# Fitting a minibinder to a YceI-like protein

The surface this binder covers is a hydrophobic patch of strands and loops, flanked by two helical stretches and edged with charged side chains. It belongs to a lipid/polyisoprenoid-binding YceI-like domain-containing protein from Oceanimonas. Every structure and binding outcome described here is computed rather than measured.

Target sequence: MKLKSLLLASACLTSTSALADWQLNNELSRVSFVTVKKESVGEPNHFERVSGTLSDAGRFELTIDLASVESGIPIRNERLEEYLFETGRFPKLTLSADLSGQLEALTQGEDRVIETDATLNLHGTEKTLPIAVLVSHKGNGDLVVSSWKPVIVQQDDFGFTAGIDKLQELAGLPSITRTVPVNFVLSLEKQ

Starting binder sequence: DDDDFDDYFDDAEELRRFLRSALFILAFYPFDDDEEYDRAFEIFLRYYQLYLRMAAEEAEEEQ

In silico complex, binder last:
Amino acid sequence: MKLKSLLLASACLTSTSALADWQLNNELSRVSFVTVKKESVGEPNHFERVSGTLSDAGRFELTIDLASVESGIPIRNERLEEYLFETGRFPKLTLSADLSGQLEALTQGEDRVIETDATLNLHGTEKTLPIAVLVSHKGNGDLVVSSWKPVIVQQDDFGFTAGIDKLQELAGLPSITRTVPVNFVLSLEKQ
Amino acid sequence: DDDDFDDYFDDAEELRRFLRSALFILAFYPFDDDEEYDRAFEIFLRYYQLYLRMAAEEAEEEQ
């Protein structure tokens, strides 16, 4: 009885895997976009629910819950959420990039502008586009990733043009912008 | 011309793609006022109801 109890107590150790060396802090991160009305400056908008990871191998992933858009008009936000689940069941925008060579060269306390290709995925449609980010390596090992230039999302890249043109015709809309500038500040905490 | 809108969607999947595009506009287009938005939303809702009917009919045909 005594010998078996000792052996059982020593078997509970497990190894851990550090697959994500940094994890996005949603409270200190912001993904925002600007809507433009004709000739006037539009309102800034943002997404309330974002998440992300970066591995020590340099694999970056950002996930944006599109139903979390905050337009300042509650009924429009509510309608988007209601009908997005009914028509698509996948209200996510995913951005991914491979930072392996560029991250390795960055030392603590350095800031660096990195230009790389990123892949956007919306509803299973992918588009790769060049992005530029400022990466700040904080002295405690955390990272801040900020857009150096706005990311320009083109509606044509995701096959929306024909449906947009049809709705514009049916609703009598004077014009529909084809581009959405997006900016971000991402706080990545070292795990 | 109006009759063309109801007849041009051959199946529920084609209509679903249109509705996805329309949701994108409802979410991100900078509408001038609530009246402009409401026009676009009513059109979306009309075709959403058509989609529900077409999807139900296609599910029955698979039996």
């Amino acid at each position: 009885m005594k010998l078996k109890s000792l052996l059982l107590a020593s078997a509970c150790l497990t190894s851990t895997s550090a697959l994500a060396d940094w994890q996005l802090n949603n409270e200190l991160s912001r993904v925002s976009f600007v809507t433009v009305k004709k000739e006037s400056v539009g309102e800034p908008n943002h997404f309330e629910r974002v998440s992300g990871t970066l591995s020590d191998a340099g694999r970056f992933e950002l996930t944006i819950d599109l139903a979390s858009v905050e337009s300042g008009i509650p009924i429009r936000n509510e309608r988007l959420e209601e009908y997005l689940f009914e028509t698509g069941r996948f209200p996510k925008l995913t951005l991914s990039a491979d930072l392996s060579g560029q991250l390795e060269a960055l030392t603590q306390g350095e800031d660096r502008v990195i230009e790389t290709d990123a892949t956007l995925n919306l509803h299973g449609t992918e588009k790769t586009l060049p992005i530029a980010v400022l990466v700040s390596h904080k002295g405690n090992g955390d990272l801040v990733v900020s857009s150096w230039k706005p990311v320009i999302v083109q509606q044509d890249d995701f096959g929306f043009t024909a449906g947009i043109d049809k709705l514009q015709e049916l609703a009598g809309l004077p014009s529909i912008t084809r581009t959405v500038p997006v900016n971000f500040v991402l706080s990545l905490e070292k795990q | 011309d109006d009759d063309d809108f109801d007849d041009y969607f051959d199946d529920a999947e084609e209509l679903r793609r249109f509705l996805r595009s329309a949701l994108f506009i409802l979410a991100f287009y900078p509408f001038d006022d609530d009246e402009e938005y409401d026009r676009a939303f009513e059109i979306f809702l009309r075709y959403y109801q058509l989609y529900l009917r077409m999807a139900a009919e296609e599910a029955e045909e698979e039996q």

The binder has 63 residues and three helices. Each design adds mutations to the running best, which is initially the starting binder. Mutated positions always belong to the binder.

## The rim and the connecting loop

Does E to D at position 36, together with Y to A at position 47, affect binding? It seems to: predicted binding improves, and this design becomes the running best. The shorter D36 rests against target L173 just as E36 does, while A47 gives up the tyrosine's contact with target L170.

Elsewhere, binder Y8 gains a backbone hydrogen bond and binder E14 a salt bridge, both with target K166. Binder L23 leaves target Y83, L84 and T87 for P91. The benefit may lie in these rearrangements, but neither mutation can be credited alone.

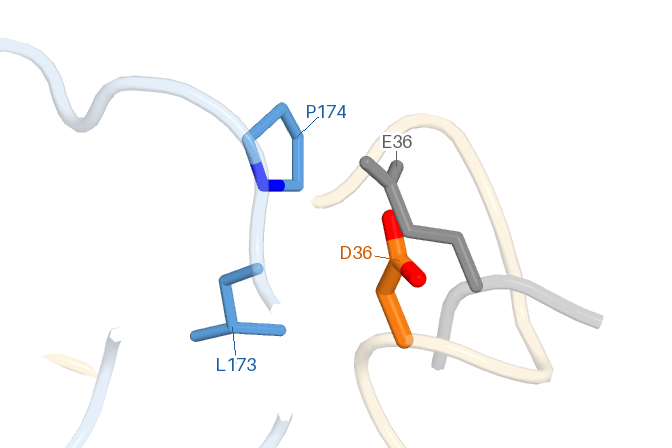
E to D at position 36 near target L173 and P174, with the old side chain gray, the new one orange and target residues blue. Only one of the repeated predictions is pictured each time, with dashes for its possible hydrogen bonds; the text goes by what most predictions agree on, which may be fewer bonds.

What is the expected outcome of A to Y at position 27? Probably unchanged binding, so the running best keeps its alanine. In helix 2, A27 only grazes target F33, L66 and V69. Y27 lies against target T35, R76 and L80 and forms a hydrogen bond from backbone to backbone with V36. The binder shifts, bringing its R16 to target E82 and Y83 while its S21, L23 and F24 lose contacts. The gains and losses may cancel.

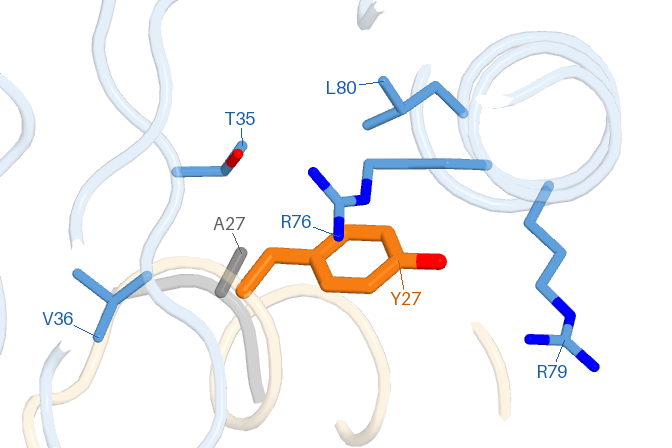
A to Y at position 27, with the old binder overlaid on the new pose, near target T35, R76 and L80.

With D to E at position 32, would the binder lose its grip? No, its grip is predicted to stay about the same, and the mutation is not kept. Either acid touches target K37 from the loop between helices 2 and 3. The longer glutamate adds a hydrogen bond to the backbone of target K38, which may be worth little if water competes for it.

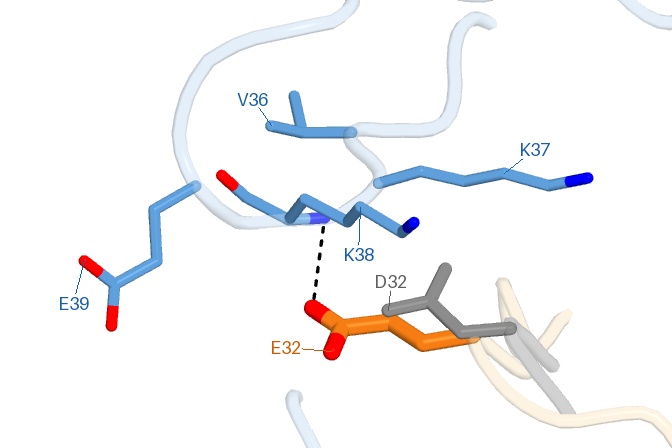
D to E at position 32 beside target K37 and K38.

## The faces of the helices

Is L to H at position 19 affinity-enhancing, affinity-reducing or affinity-neutral? Affinity-enhancing in the prediction, and H19 joins the running best. The leucine has no lasting contact with the target. Histidine hydrogen-bonds to the backbone of target Y83 and L84, lies against E86 and H123, and hydrogen-bonds to H123 as well. Its ring nitrogens probably serve polar groups that leucine cannot. Binder R20 also reaches target T125, and binder A40 reaches target L173.

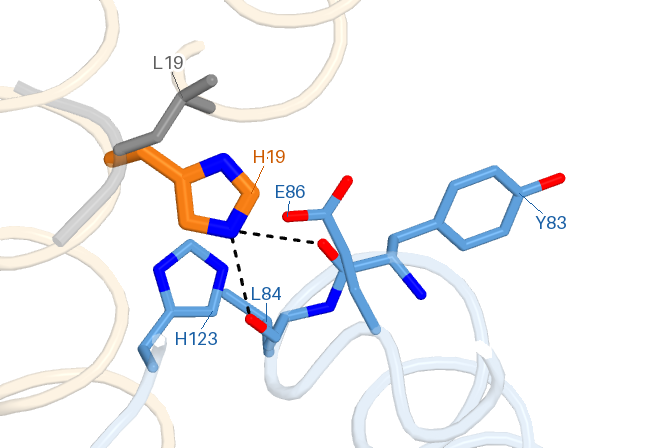
L to H at position 19 among target Y83, L84, E86 and H123.

Were the binder to carry A to I at position 22 and D to E at position 34, how would it fare? Likely worse than the running best, so both are dropped. I22 turns alanine's glancing touch on target L167 into a real contact. E34, however, loses the aspartate's salt bridge with target R76 and only brushes I73 and I75. The newly gained contacts with target T125 and L173 also go. The broken salt bridge is a plausible cause, though the two mutations are not tested apart.

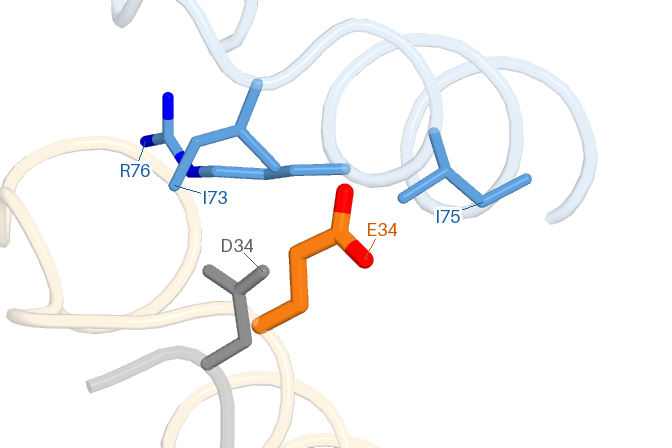
D to E at position 34 near target I73, I75 and R76.

What does F to V at position 41 do to binding strength? Computed binding strength decreases, and F41 stays. From helix 3, the phenylalanine spans target R79 and Y83, whereas valine reaches only R79. Binder A40 also loses touch with target L173. Both side chains are hydrophobic, so the ring's reach and broad face probably make the difference.

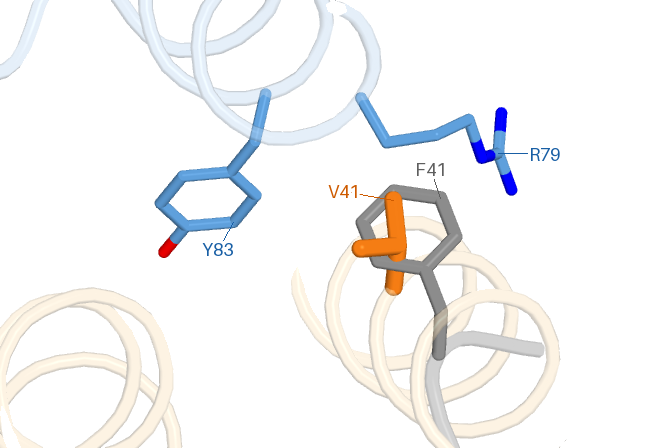
F to V at position 41 beside target R79 and Y83.

Do S to F at position 21 and L to I at position 23 affect binding? They seem to: predicted binding weakens greatly, and neither is kept. In the running best, S21 sits against target F160 and G163 and hydrogen-bonds to the F160 backbone, while L23 meets target L84, F85 and H123. The variant cannot be placed reliably, so its contacts are unknown. A bulky ring may not fit where serine does, but isoleucine's branching near the backbone could also contribute.

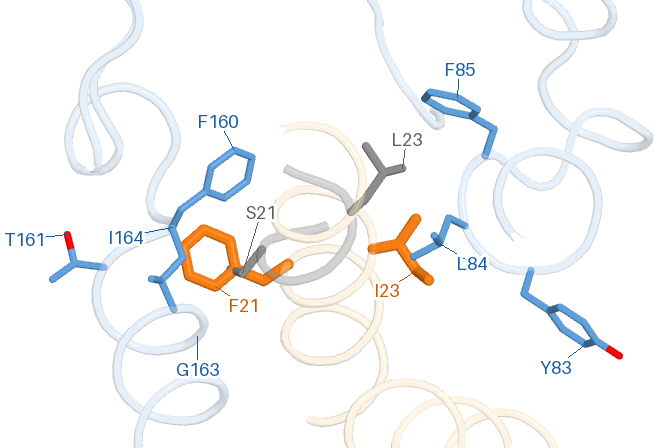
S to F at position 21 and L to I at position 23, overlaid on the earlier pose, near target L84, F85, F160 and G163.

What is the expected outcome of L to M at position 23 with Y to G at position 29? Probably improved binding, and both enter the running best. M23 keeps leucine's contacts with target L84, F85 and H123 and extends to L122. G29 gives up tyrosine's contact with target I176 and its hydrogen bond to the S175 backbone.

Binder A27 now touches target F85 and makes a backbone hydrogen bond to target N45, and binder F28 meets target L122, although binder R20, S21 and I25 lose interactions. Flexible methionine may fit the hydrophobic patch better, and glycine may let the loop relax. Their separate contributions are unknown.

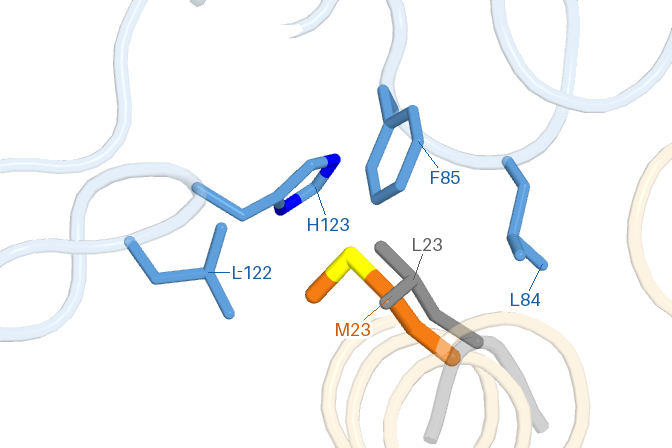
L to M at position 23 among target L84, F85, L122 and H123.

With L to E at position 26 and A to V at position 40, would the binder lose its grip? Yes, its modelled grip loosens sharply, and the running best stands. L26 rests on target L84, while A40 lies just within reach of target L167, A171 and L173. No trustworthy bound arrangement emerges for the variant. Burying a charge beside a leucine is probably costly, and valine may also crowd the space that alanine occupies.

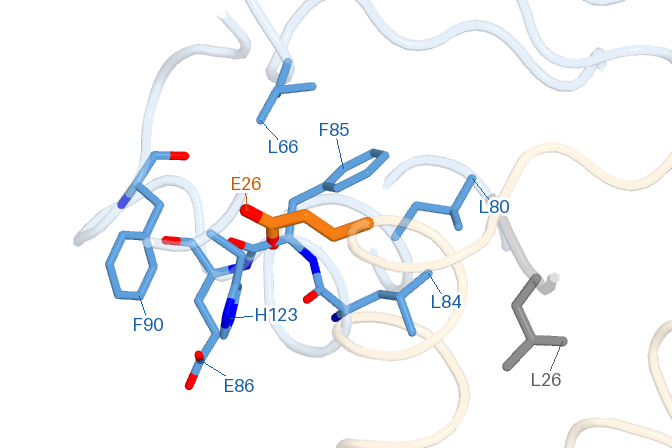
L to E at position 26, overlaid on the earlier pose, near target L80, L84 and F85.

Does F to N at position 5 enhance affinity, reduce it or leave it alone? It reduces predicted affinity, so F5 stays. This helix 1 phenylalanine leans on target L170, and the smaller, polar asparagine finds no steady partner. Binder A27 and F31 also lose backbone hydrogen bonds to target N45 and K37. New contacts from binder H19, F28 and F41 apparently do not compensate, which suggests that hydrophobic cover over L170 is useful.

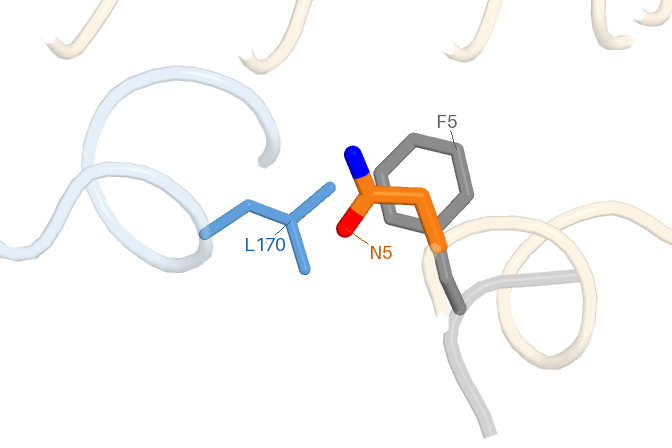
F to N at position 5 beside target L170.

## The loop and the helices on either side

Were the binder to carry F to H at position 31 and Y to R at position 37, how would it fare? Far worse than the running best, by prediction, and both are discarded. H31 touches target T35 but lacks the backbone hydrogen bond that F31 makes to target K37. Binder Y37 lies against target R76, so arginine there brings two positive charges together. The salt bridge from binder D34 to R76 also disappears. Repulsion is a reasonable explanation, though H31 may share the blame.

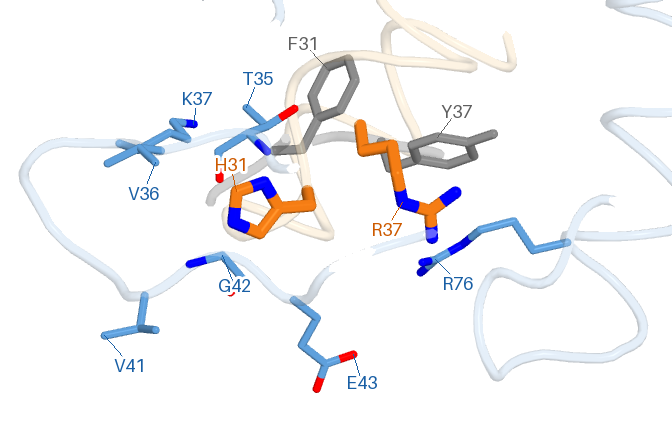
F to H at position 31 and Y to R at position 37 near target T35, K37 and R76.

What is the impact of P to E at position 30 on binding strength? Predicted binding strength increases, and E30 is carried forward. Proline touches target T35, K37 and T177 without hydrogen bonding. Glutamate stays against T35, hydrogen-bonds to it and adds a backbone hydrogen bond to T177. Replacing proline frees a backbone NH and supplies a polar side chain, which probably suits these threonines.

Binder S21 also regains its bond to the target F160 backbone, and binder I25 meets target L167 and T177. Binder F24 and F28 lose target Q155 and L122, respectively.

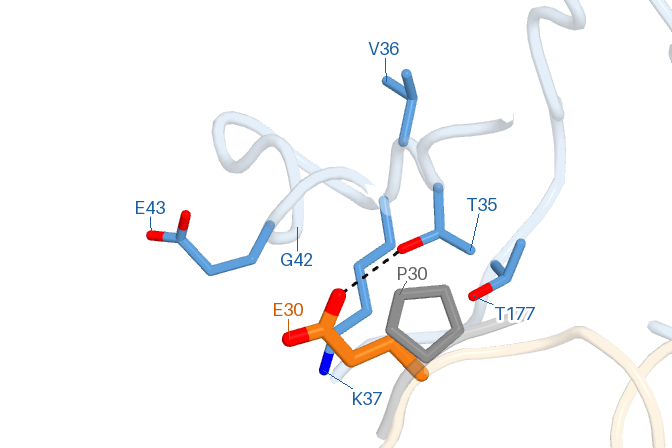
P to E at position 30 near target T35, K37 and T177.

Do A to Y at position 27 and F to E at position 41 affect binding? They seem to: modelled binding weakens greatly, and neither is adopted. Y27 trades alanine's contact with target F85 for T35, R76, R79, L80 and a backbone hydrogen bond with V36. E41 loses the phenylalanine's hold on target R79 and L84. The binder shifts, and its H19 no longer bonds to the backbone of target Y83 and L84. Both the added bulk and the lost hydrophobic contact may matter.

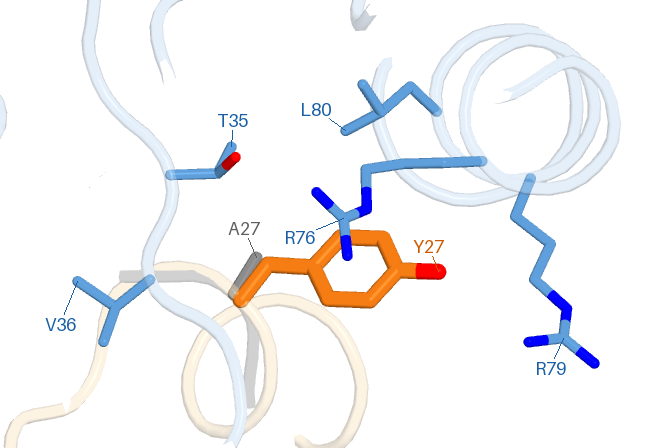
A to Y at position 27, with the old binder overlaid on the new pose, near target T35, V36, R76, R79 and L80.

What is the expected outcome of A to Y at position 27 with I to T at position 43? Probably much diminished binding, so the running best is unchanged. Here Y27 meets target L66, L80 and P91 in place of F85. T43 keeps isoleucine's contacts with target L167 and L170 but misses A171. Despite some new contacts elsewhere, binder R16 loses its salt bridge with target E86, and binder H19 its bond to the target Y83 backbone. This suggests that helix 2 is less well seated.

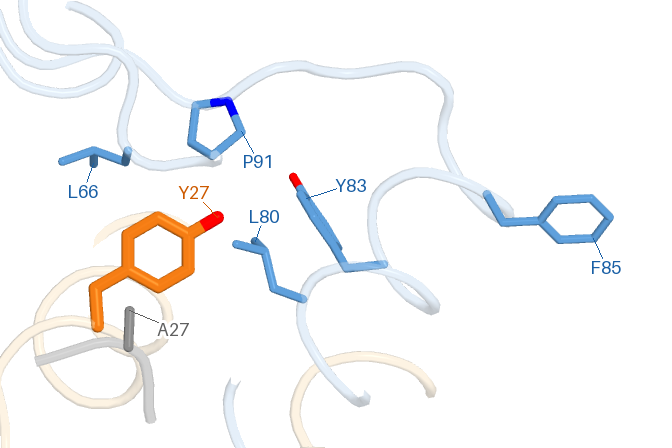
A to Y at position 27 among target L66, L80, F85 and P91.

With Y to E at position 37, would the binder lose its grip? Yes, its grip is expected to loosen, and Y37 stays. Glutamate replaces the ring's contact with target R76 by salt bridges to target K37 and R76, and the binder backbone at positions 26 and 27 also bonds to R76. However, binder I25 leaves target L167 and T177 for R178, and binder F28 loses target F47. The added polar pairing seems not to repay the disturbed hydrophobic fit.

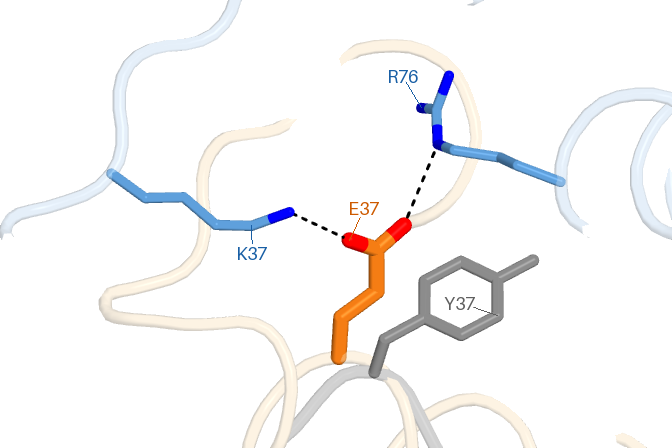
Y to E at position 37 with target K37 and R76.

Is A to T at position 22, combined with I to A at position 25, affinity-enhancing, affinity-reducing or affinity-neutral? Strongly affinity-reducing in the prediction, and both are dropped. T22 makes firmer contact with target L167 than alanine does. I25 spans target I164, L167, I176 and T177, of which A25 keeps only I164. Binder H19, S21 and D34 also lose polar interactions. A gap left by the isoleucine is a likely cause, although threonine's poorer fit in a helix may add to it.

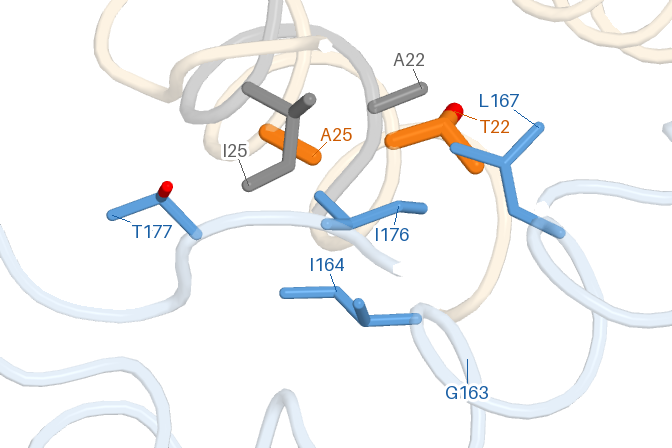
I to A at position 25 and A to T at position 22 near target I164, L167, I176 and T177.

Were the binder now to carry A to Y at position 27 alone, how would it fare? Likely far worse than the running best, so A27 stays. Tyrosine meets target F33 and L80 instead of F85, and binder D34 loses its salt bridge with target R76. The same mutation is about neutral in the earlier binder, which lacks H19, M23, G29 and E30. One reading is that the interface has since settled into a fit that leaves less room for a large ring.

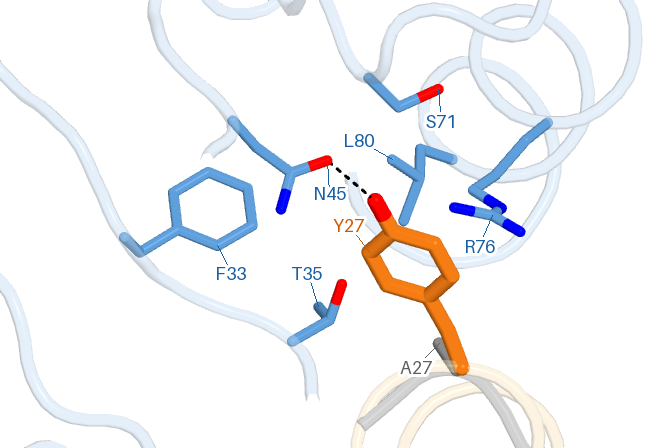
A to Y at position 27, with the old binder overlaid on the new pose, near target F33, R76 and L80.

## The whole interface

The best design overall is the one that introduces P to E at position 30. It also carries H19, M23, G29, D36 and A47. It is predicted to bind far better than the starting binder, and its interface is modelled with confidence.

Final binder sequence: DDDDFDDYFDDAEELRRFHRSAMFILAFGEFDDDEDYDRAFEIFLRAYQLYLRMAAEEAEEEQ

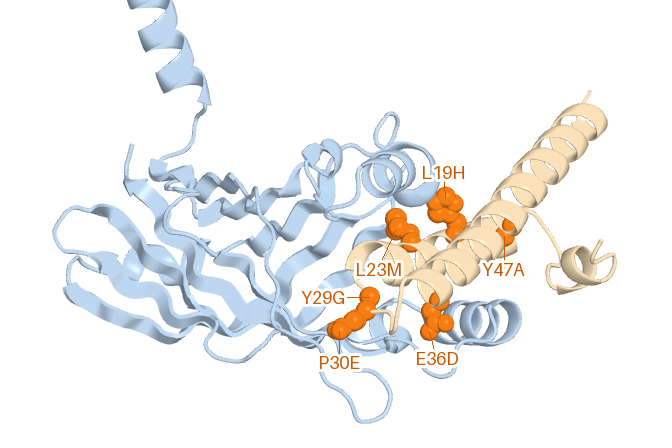
The final complex, with the target pale blue, the binder pale orange and side chains that differ from the start as orange spheres.

The predictions favor a hydrophobic face on helix 2. Binder M23, L26, A27 and F28 cover the region around target F47, L84, F85 and L122, while binder F24 and I25 cover the region around target F160, I164 and L167. Alongside that face, they favor hydrogen-bonding side chains: histidine at position 19, a small serine at 21 and glutamate at 30, following a flexible glycine.

On the flanks, the favored side chains are aromatic at positions 5, 37 and 41, against target L170, R76 and R79 respectively. Binder I43 adds hydrophobic contact, and binder D34 pairs with target R76.

Single mutations argue against shrinking the rings at positions 5 and 41, placing glutamate at 37, or placing tyrosine at 27 in the final interface. Paired mutations warn, less directly, against bulk at 21, a β-branched residue at 22, a small residue at 25, a charge at 26 and a positive charge facing target R76. Overall, the predictions favor adding polar contacts where the hydrophobic core stays seated.